The target is an M67 family metallopeptidase from an Alphaproteobacteria bacterium, possibly one domain of it: MKPATVTLFASDRSQLSRFALATAPAECCGLLVGHQTEDTIEITAVHATENLSTDKLKGFEIDFRVRLQLEEQLATGPDRIVGLYHSHPNGNPRPSDRDLEEAAEQDFVWLILAVDGIGAVDLSAWWMSRSVNNTKSFSALPITIKR

The starting design is a 64-residue helical minibinder: DWRRLVEEVDDEGFRELADESLEAADDADEFLRILFHRSASDPELSRQARKLGREILREEERER

Predicted complex (target, then binder):
Amino acid sequence: MKPATVTLFASDRSQLSRFALATAPAECCGLLVGHQTEDTIEITAVHATENLSTDKLKGFEIDFRVRLQLEEQLATGPDRIVGLYHSHPNGNPRPSDRDLEEAAEQDFVWLILAVDGIGAVDLSAWWMSRSVNNTKSFSALPITIKR
Amino acid sequence: DWRRLVEEVDDEGFRELADESLEAADDADEFLRILFHRSASDPELSRQARKLGREILREEERER
Repeated sequence: MKPATVTLFASDRSQLSRFALATAPAECCGLLVGHQTEDTIEITAVHATENLSTDKLKGFEIDFRVRLQLEEQLATGPDRIVGLYHSHPNGNPRPSDRDLEEAAEQDFVWLILAVDGIGAVDLSAWWMSRSVNNTKSFSALPITIKR
Repeated sequence: DWRRLVEEVDDEGFRELADESLEAADDADEFLRILFHRSASDPELSRQARKLGREILREEERER
């Protein structure tokens, strides 16, 4: 079920901005850890990964080994992998056609870190889902920053 | 050899996916990348792929 909002700690937002700036013009990526309470997904940690894509300037690939290890670490607690993040060094805050083509895991939060040409980083959130006709879509999610 | 773990899969639908992915791959890393990509759109296949992936990575670690 699509949440009404996603929350992110201010410290994690700052960290994601630093990751995006440090890797530009290549994309950074990683996993989002958290849980859903009613209609809110609460991100409790961000987990950076190496971008395994062969074309890091235009895409990302999350290291499946990190994914599997993290799932094992989370198995006994209240949190799960709730989504992923990646950066757009070209400054576009929206999911690309490639993002949509390669997205497969439904009911997943995507955070996009858009880096403009002067070093500002814009954060947006998206919900990846499939319709009853199996059509993929991203829909915008409001983000609440927590202190 | 990690390939034996693929032969031990008994779910027919997942087995077909795993066999096709195995034919396309030269090593365990490539097999898992292909398998995860092809299974990602189906939650049940994705669950099975992750289970198999953990078993393969454990097997690879023992053989090093």

The site on the target has a helical part, made of F64, R65, R67, L68, Q69, E71 and E72. It also takes in loop residues A104, E105 and Q106, and strand residues D107, R130 and N134. All structures and all changes in binding described here are computed, and none has been confirmed by measurement. Edits are always in the binder, and each variant is built on the best design so far, the incumbent.

The starting design has no reliable placement on the target, so its residues have no known partners. D29N/F36H/L57Y changes two positions in helix 3 and one in helix 4. Relative to the incumbent, it is likely to be detrimental to binding. The variant is also unplaced, leaving no way to say which edit costs it.

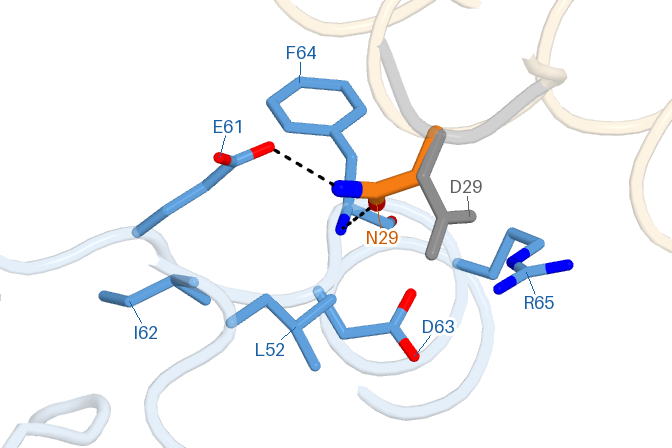
D29N near target E61, D63, F64 and R65, with the old binder laid onto the new pose; close-ups show the old side chain gray, the new one orange and target residues blue. These views use one predicted model apiece and draw its polar contacts as dashes; some don't hold up in repeat predictions, and the text doesn't count them.

S41P replaces a serine, with no assignable contacts, in the loop between helices 3 and 4. Against the incumbent, the prediction is a tie. The proline just grazes target R130, and the edit is not kept.

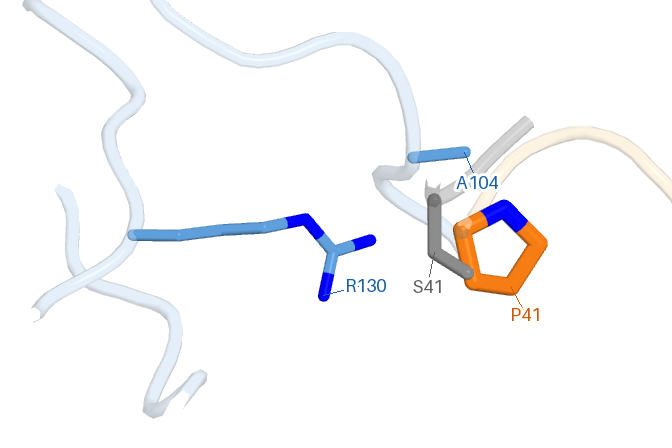
S41P with target A104 and R130.

L32S/R50Q swaps a helix 3 leucine and a helix 4 arginine, neither with a known partner, for neutral polar residues. If you make these edits, predicted binding goes down. No dependable pose emerges to explain why.

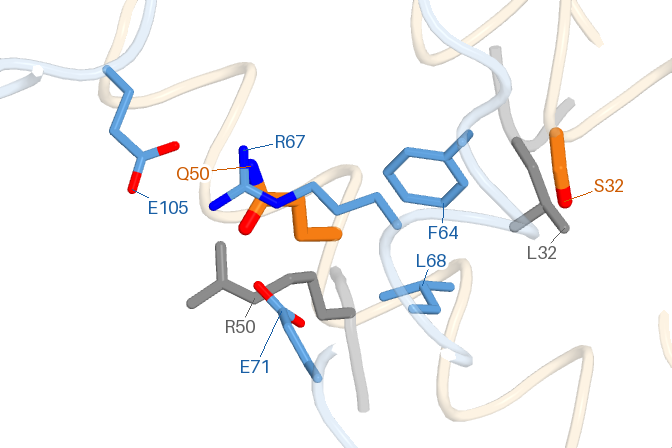
L32S/R50Q with target F64, R67, L68 and E71.

L32R puts a long, positively charged side chain in place of the same leucine. With it present, the binder's hold on the target is expected to stay as it is. The complex remains uncertain, so this says little about what position 32 prefers.

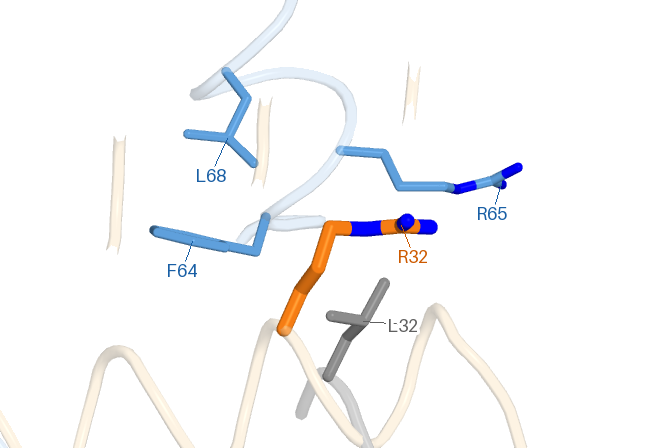
L32R with target F64, R65 and L68.

L32T/R33V brings two β-branched residues into helix 3, where the old pair has no established contacts. It is likely to be neutral for binding. The model still cannot settle the binder on the target, and the starting design stays the incumbent.

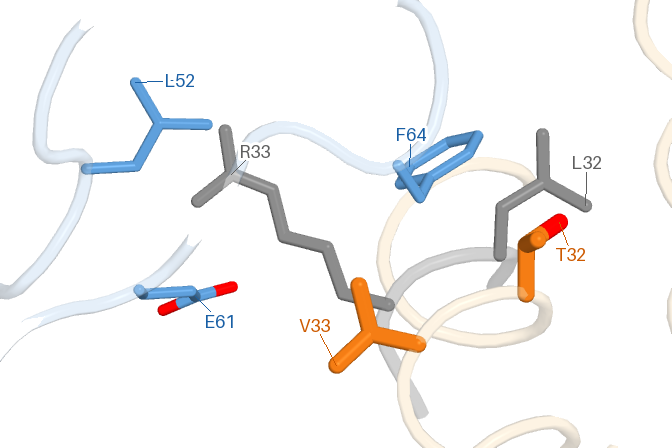
L32T/R33V with target L52, E61 and F64.

D29W/R58M replaces two charged residues of unknown role, in helices 3 and 4, with hydrophobic ones. Here the predicted advantage goes to the incumbent. The added nonpolar surface yields no trustworthy pose, and the two edits cannot be judged separately.

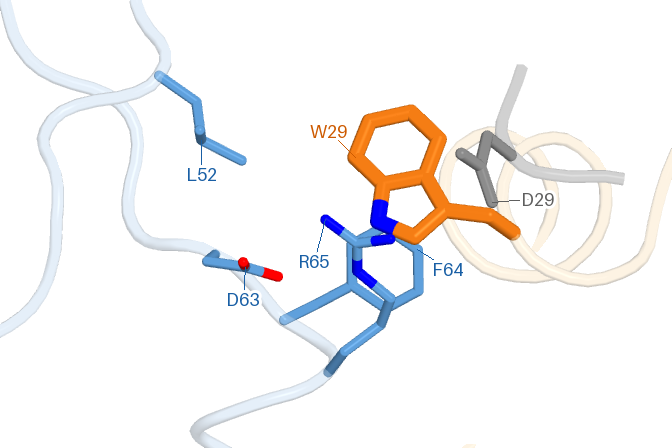
D29W with target D63, F64 and R65.

F36L exchanges a helix 3 phenylalanine, again without a known partner, for leucine. Make this edit and computed binding goes up. The binder now has a credible pose, with L36 resting against target F64. Leucine stays hydrophobic but is smaller than an aromatic ring, and may let the helix seat against F64 more readily. This variant becomes the incumbent.

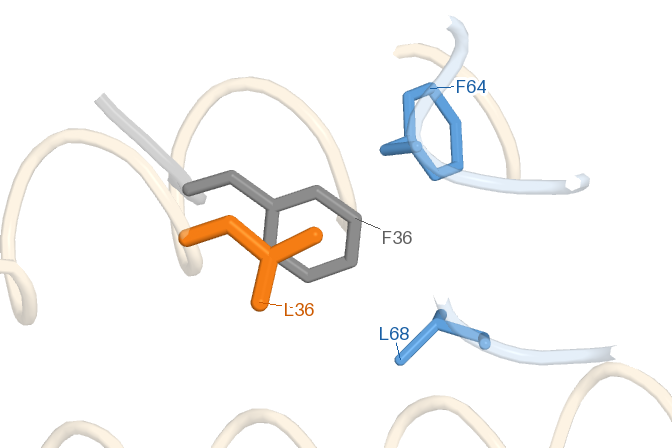
F36L with target F64 and L68.

S41P is tried on this new background, where the serine brushes target R130 and N134. The binder's grip is predicted to hold steady. P41 lies against R130 and makes a backbone hydrogen bond to target Q106, but these contacts bring no clear gain, and the serine stays.

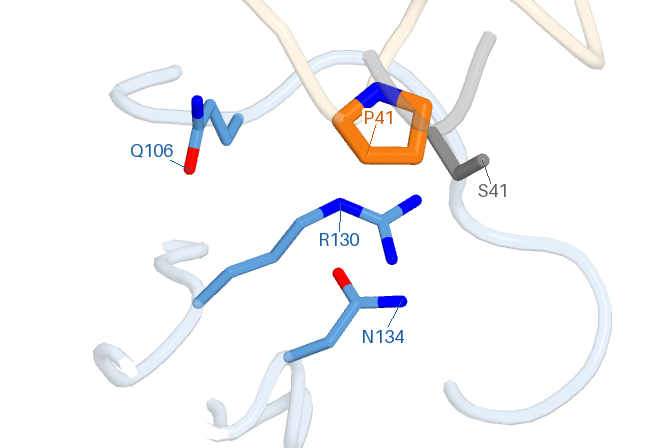
S41P with target Q106, R130 and N134.

R50H alters a helix 4 arginine that contacts target L68 and forms a salt bridge with E71, while sitting close to the like charge of target R67. The edit is likely to be beneficial for binding. H50 packs against L68 and E71 and hydrogen-bonds to E71. Histidine is mostly uncharged at neutral pH, so it plausibly eases the repulsion from R67 while keeping a polar link. It is carried forward.

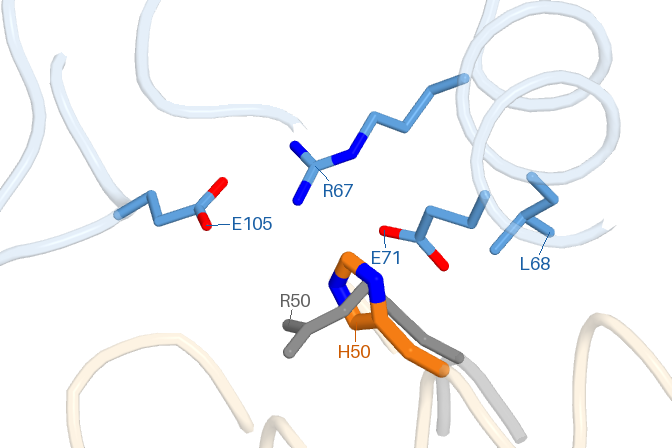
R50H with target R67, L68 and E71.

H50R/R54I gives up that histidine and also changes the next turn of helix 4, where R54 lies against target L68, E71 and E72 and forms salt bridges with both glutamates. The predicted advantage goes to the variant, which takes over as incumbent. R50 regains its salt bridge to E71, still near R67, and I54 packs against L68 and E72.

The earlier F36L design also has R50, so R54I alone separates it from this variant, which is two improvements ahead. Compact hydrophobic packing on L68 therefore seems worth more at position 54 than two exposed salt bridges. Whether histidine would still help beside I54 is untested.

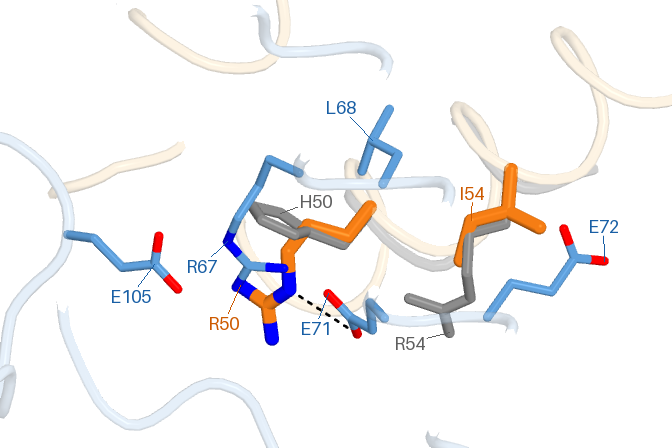
H50R/R54I with target R67, L68, E71 and E72.

I54M replaces the isoleucine that sits on target L68 and E72 with a longer, unbranched side chain. With methionine there, the binder's hold is expected to loosen. M54 keeps both partners and also reaches target Q69, so touching more residues is no guarantee of improvement. Like arginine, methionine is long and flexible, and probably pays more to be fixed in place than isoleucine does. I54 stays.

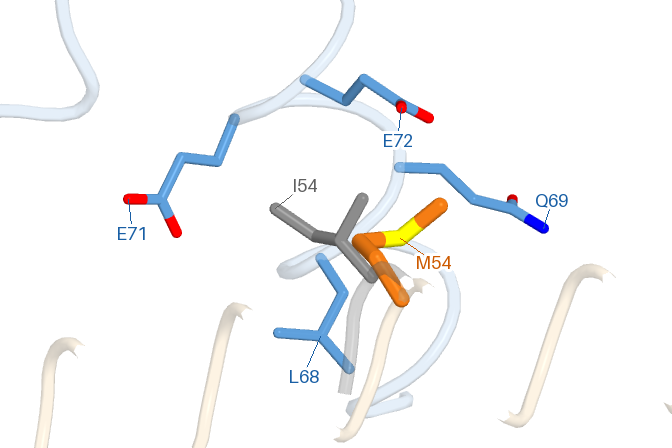
I54M with target L68, Q69, E71 and E72.

D1S/E23A/S41P combines the loop proline with edits at the N-terminus and in helix 2. S41 now rests on target R130, while D1 and E23 have no lasting contact with the target. The combination is likely to benefit binding, and all three edits are kept. P41 makes the backbone hydrogen bond to Q106 and packs against R130 and N134, whereas S1 and A23 stay off the interface. Proline may stiffen the loop in a useful shape. However, it ties twice when tried alone on earlier backgrounds, and removing two negative charges could also matter, so the credit stays shared.

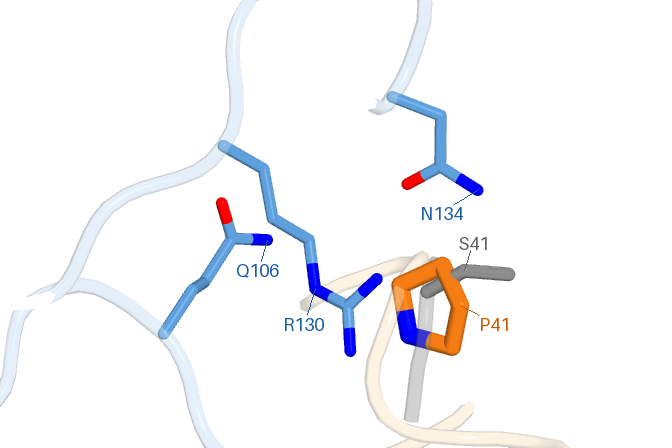
S41P with target Q106, R130 and N134.

L32I/Q48L changes a leucine that now packs against target F64, and a helix 4 glutamine with no persistent target contact. The computed comparison ends in a tie. I32 still meets F64, and L48 finds no partner. Elsewhere two salt bridges disappear, binder R33 to target E61 and binder E60 to target R65, without a net predicted cost. Neither edit is adopted.

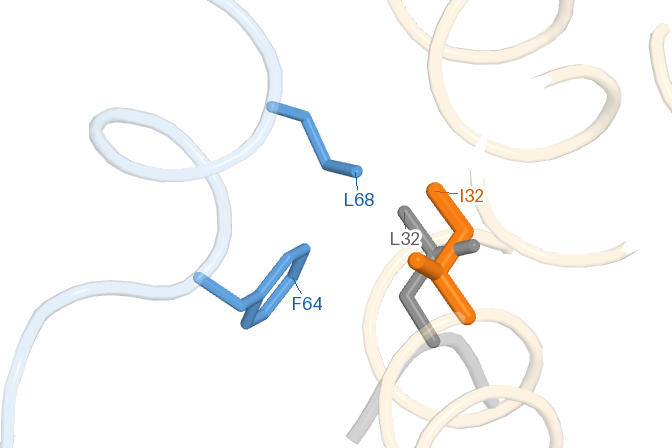
L32I with target F64 and L68.

H37M/P43Y edits a helix 3 histidine that skims target A104 and a proline at the start of helix 4 that skims Q106. If you make both edits, predicted binding goes up, and the pair is carried forward. M37 has no steady contact, and Y43 touches Q106 only lightly, so the contacts do not account for the gain.

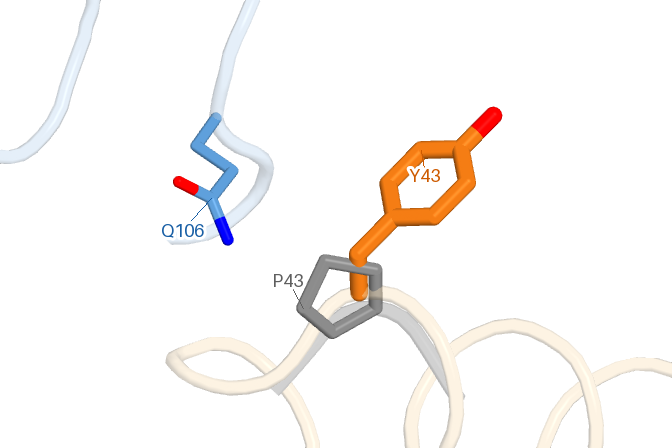
P43Y with target Q106.

L32Q/L36F changes both of the helix 3 leucines that lie against target F64. With these edits, the binder's hold is predicted to loosen sharply. The variant loses its reliable pose and is discarded. A polar amide at 32 and a bulky ring at 36 probably spoil the fit around F64. This agrees with the earlier gain from F36L, though the share due to each edit is unknown.

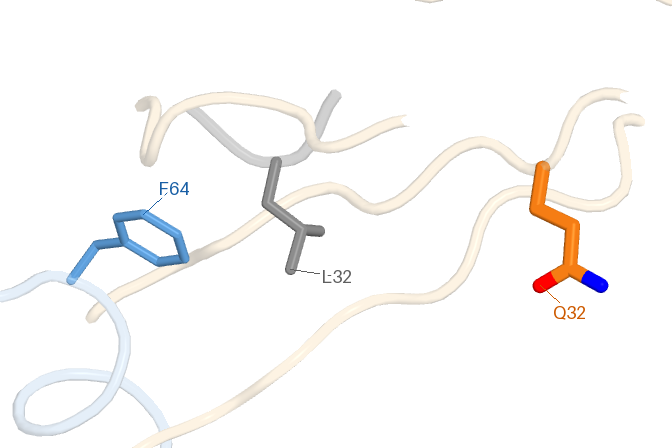
L32Q beside target F64, with the variant laid onto the earlier design's pose.

L32I/E61R revisits the leucine on target F64 and reverses the charge of binder E61, a helix 4 residue with no stable target contact. It is likely to be beneficial for binding, and both edits are kept. I32 stays on F64, and R61 forms a salt bridge with target E72. Binder L36 also gains contact with target L68, and I54 with E71. Since L32I is part of an earlier tie, the new charge pair is the more tempting explanation, but neither edit is tested alone.

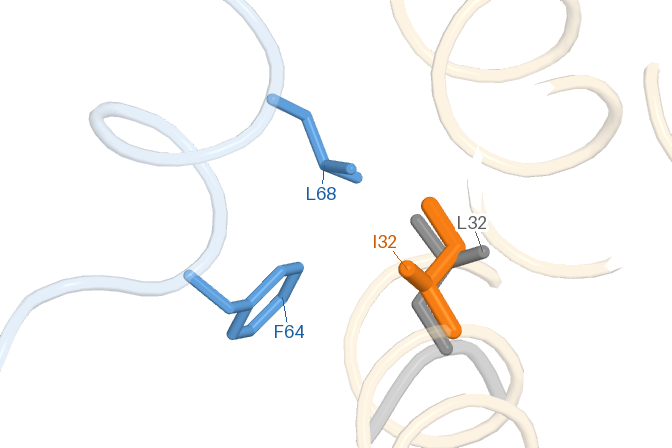
L32I with target F64 and L68.

That variant is the best design overall, with a confidently modelled interface and far better predicted binding than the start. It carries D1S/E23A/L32I/F36L/H37M/S41P/P43Y/R54I/E61R, and its sequence is: SWRRLVEEVDDEGFRELADESLAAADDADEFIRILLMRSAPDYELSRQARKLGIEILREERRER

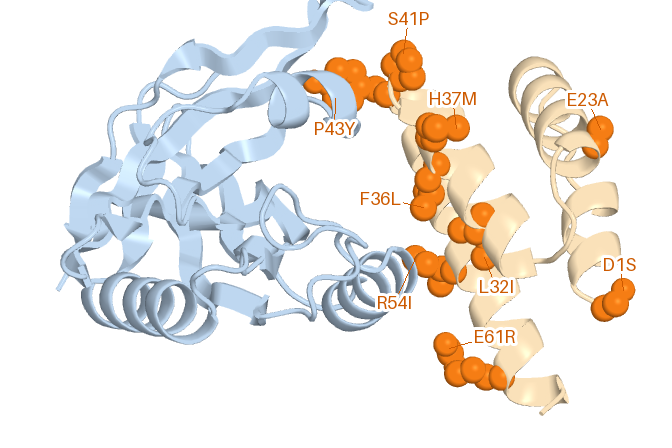
The final complex, with the target pale blue, the binder pale orange and the side chains that differ from the start as orange spheres.

The predictions favor a binder that covers target F64 and L68 with medium-sized aliphatic side chains. Leucine or isoleucine at binder position 32 meets F64, leucine at 36 spans both, and isoleucine at 54 and leucine at 57 lie on L68. Binder D29 and R33 complete the packing around F64.

Around this patch, the modelled interface pairs opposite charges: binder D29 with target R65, R50 with E71, and R58 and R61 with E72. Position 50 suits a side chain that can bond to E71, either arginine or histidine, though arginine brings its charge near target R67. At the other end of the site, binder A40 and P41 make backbone hydrogen bonds to target Q106, with A40 against A104 and P41 against R130 and N134. In the final model, binder Y43 packs on Q106 and D107 and hydrogen-bonds to D107. These peripheral contacts are less firmly tied to predicted gains than the edits at 36 and 54.

The predictions argue against phenylalanine at 36, especially together with a polar residue at 32, and against long, flexible arginine or methionine at 54.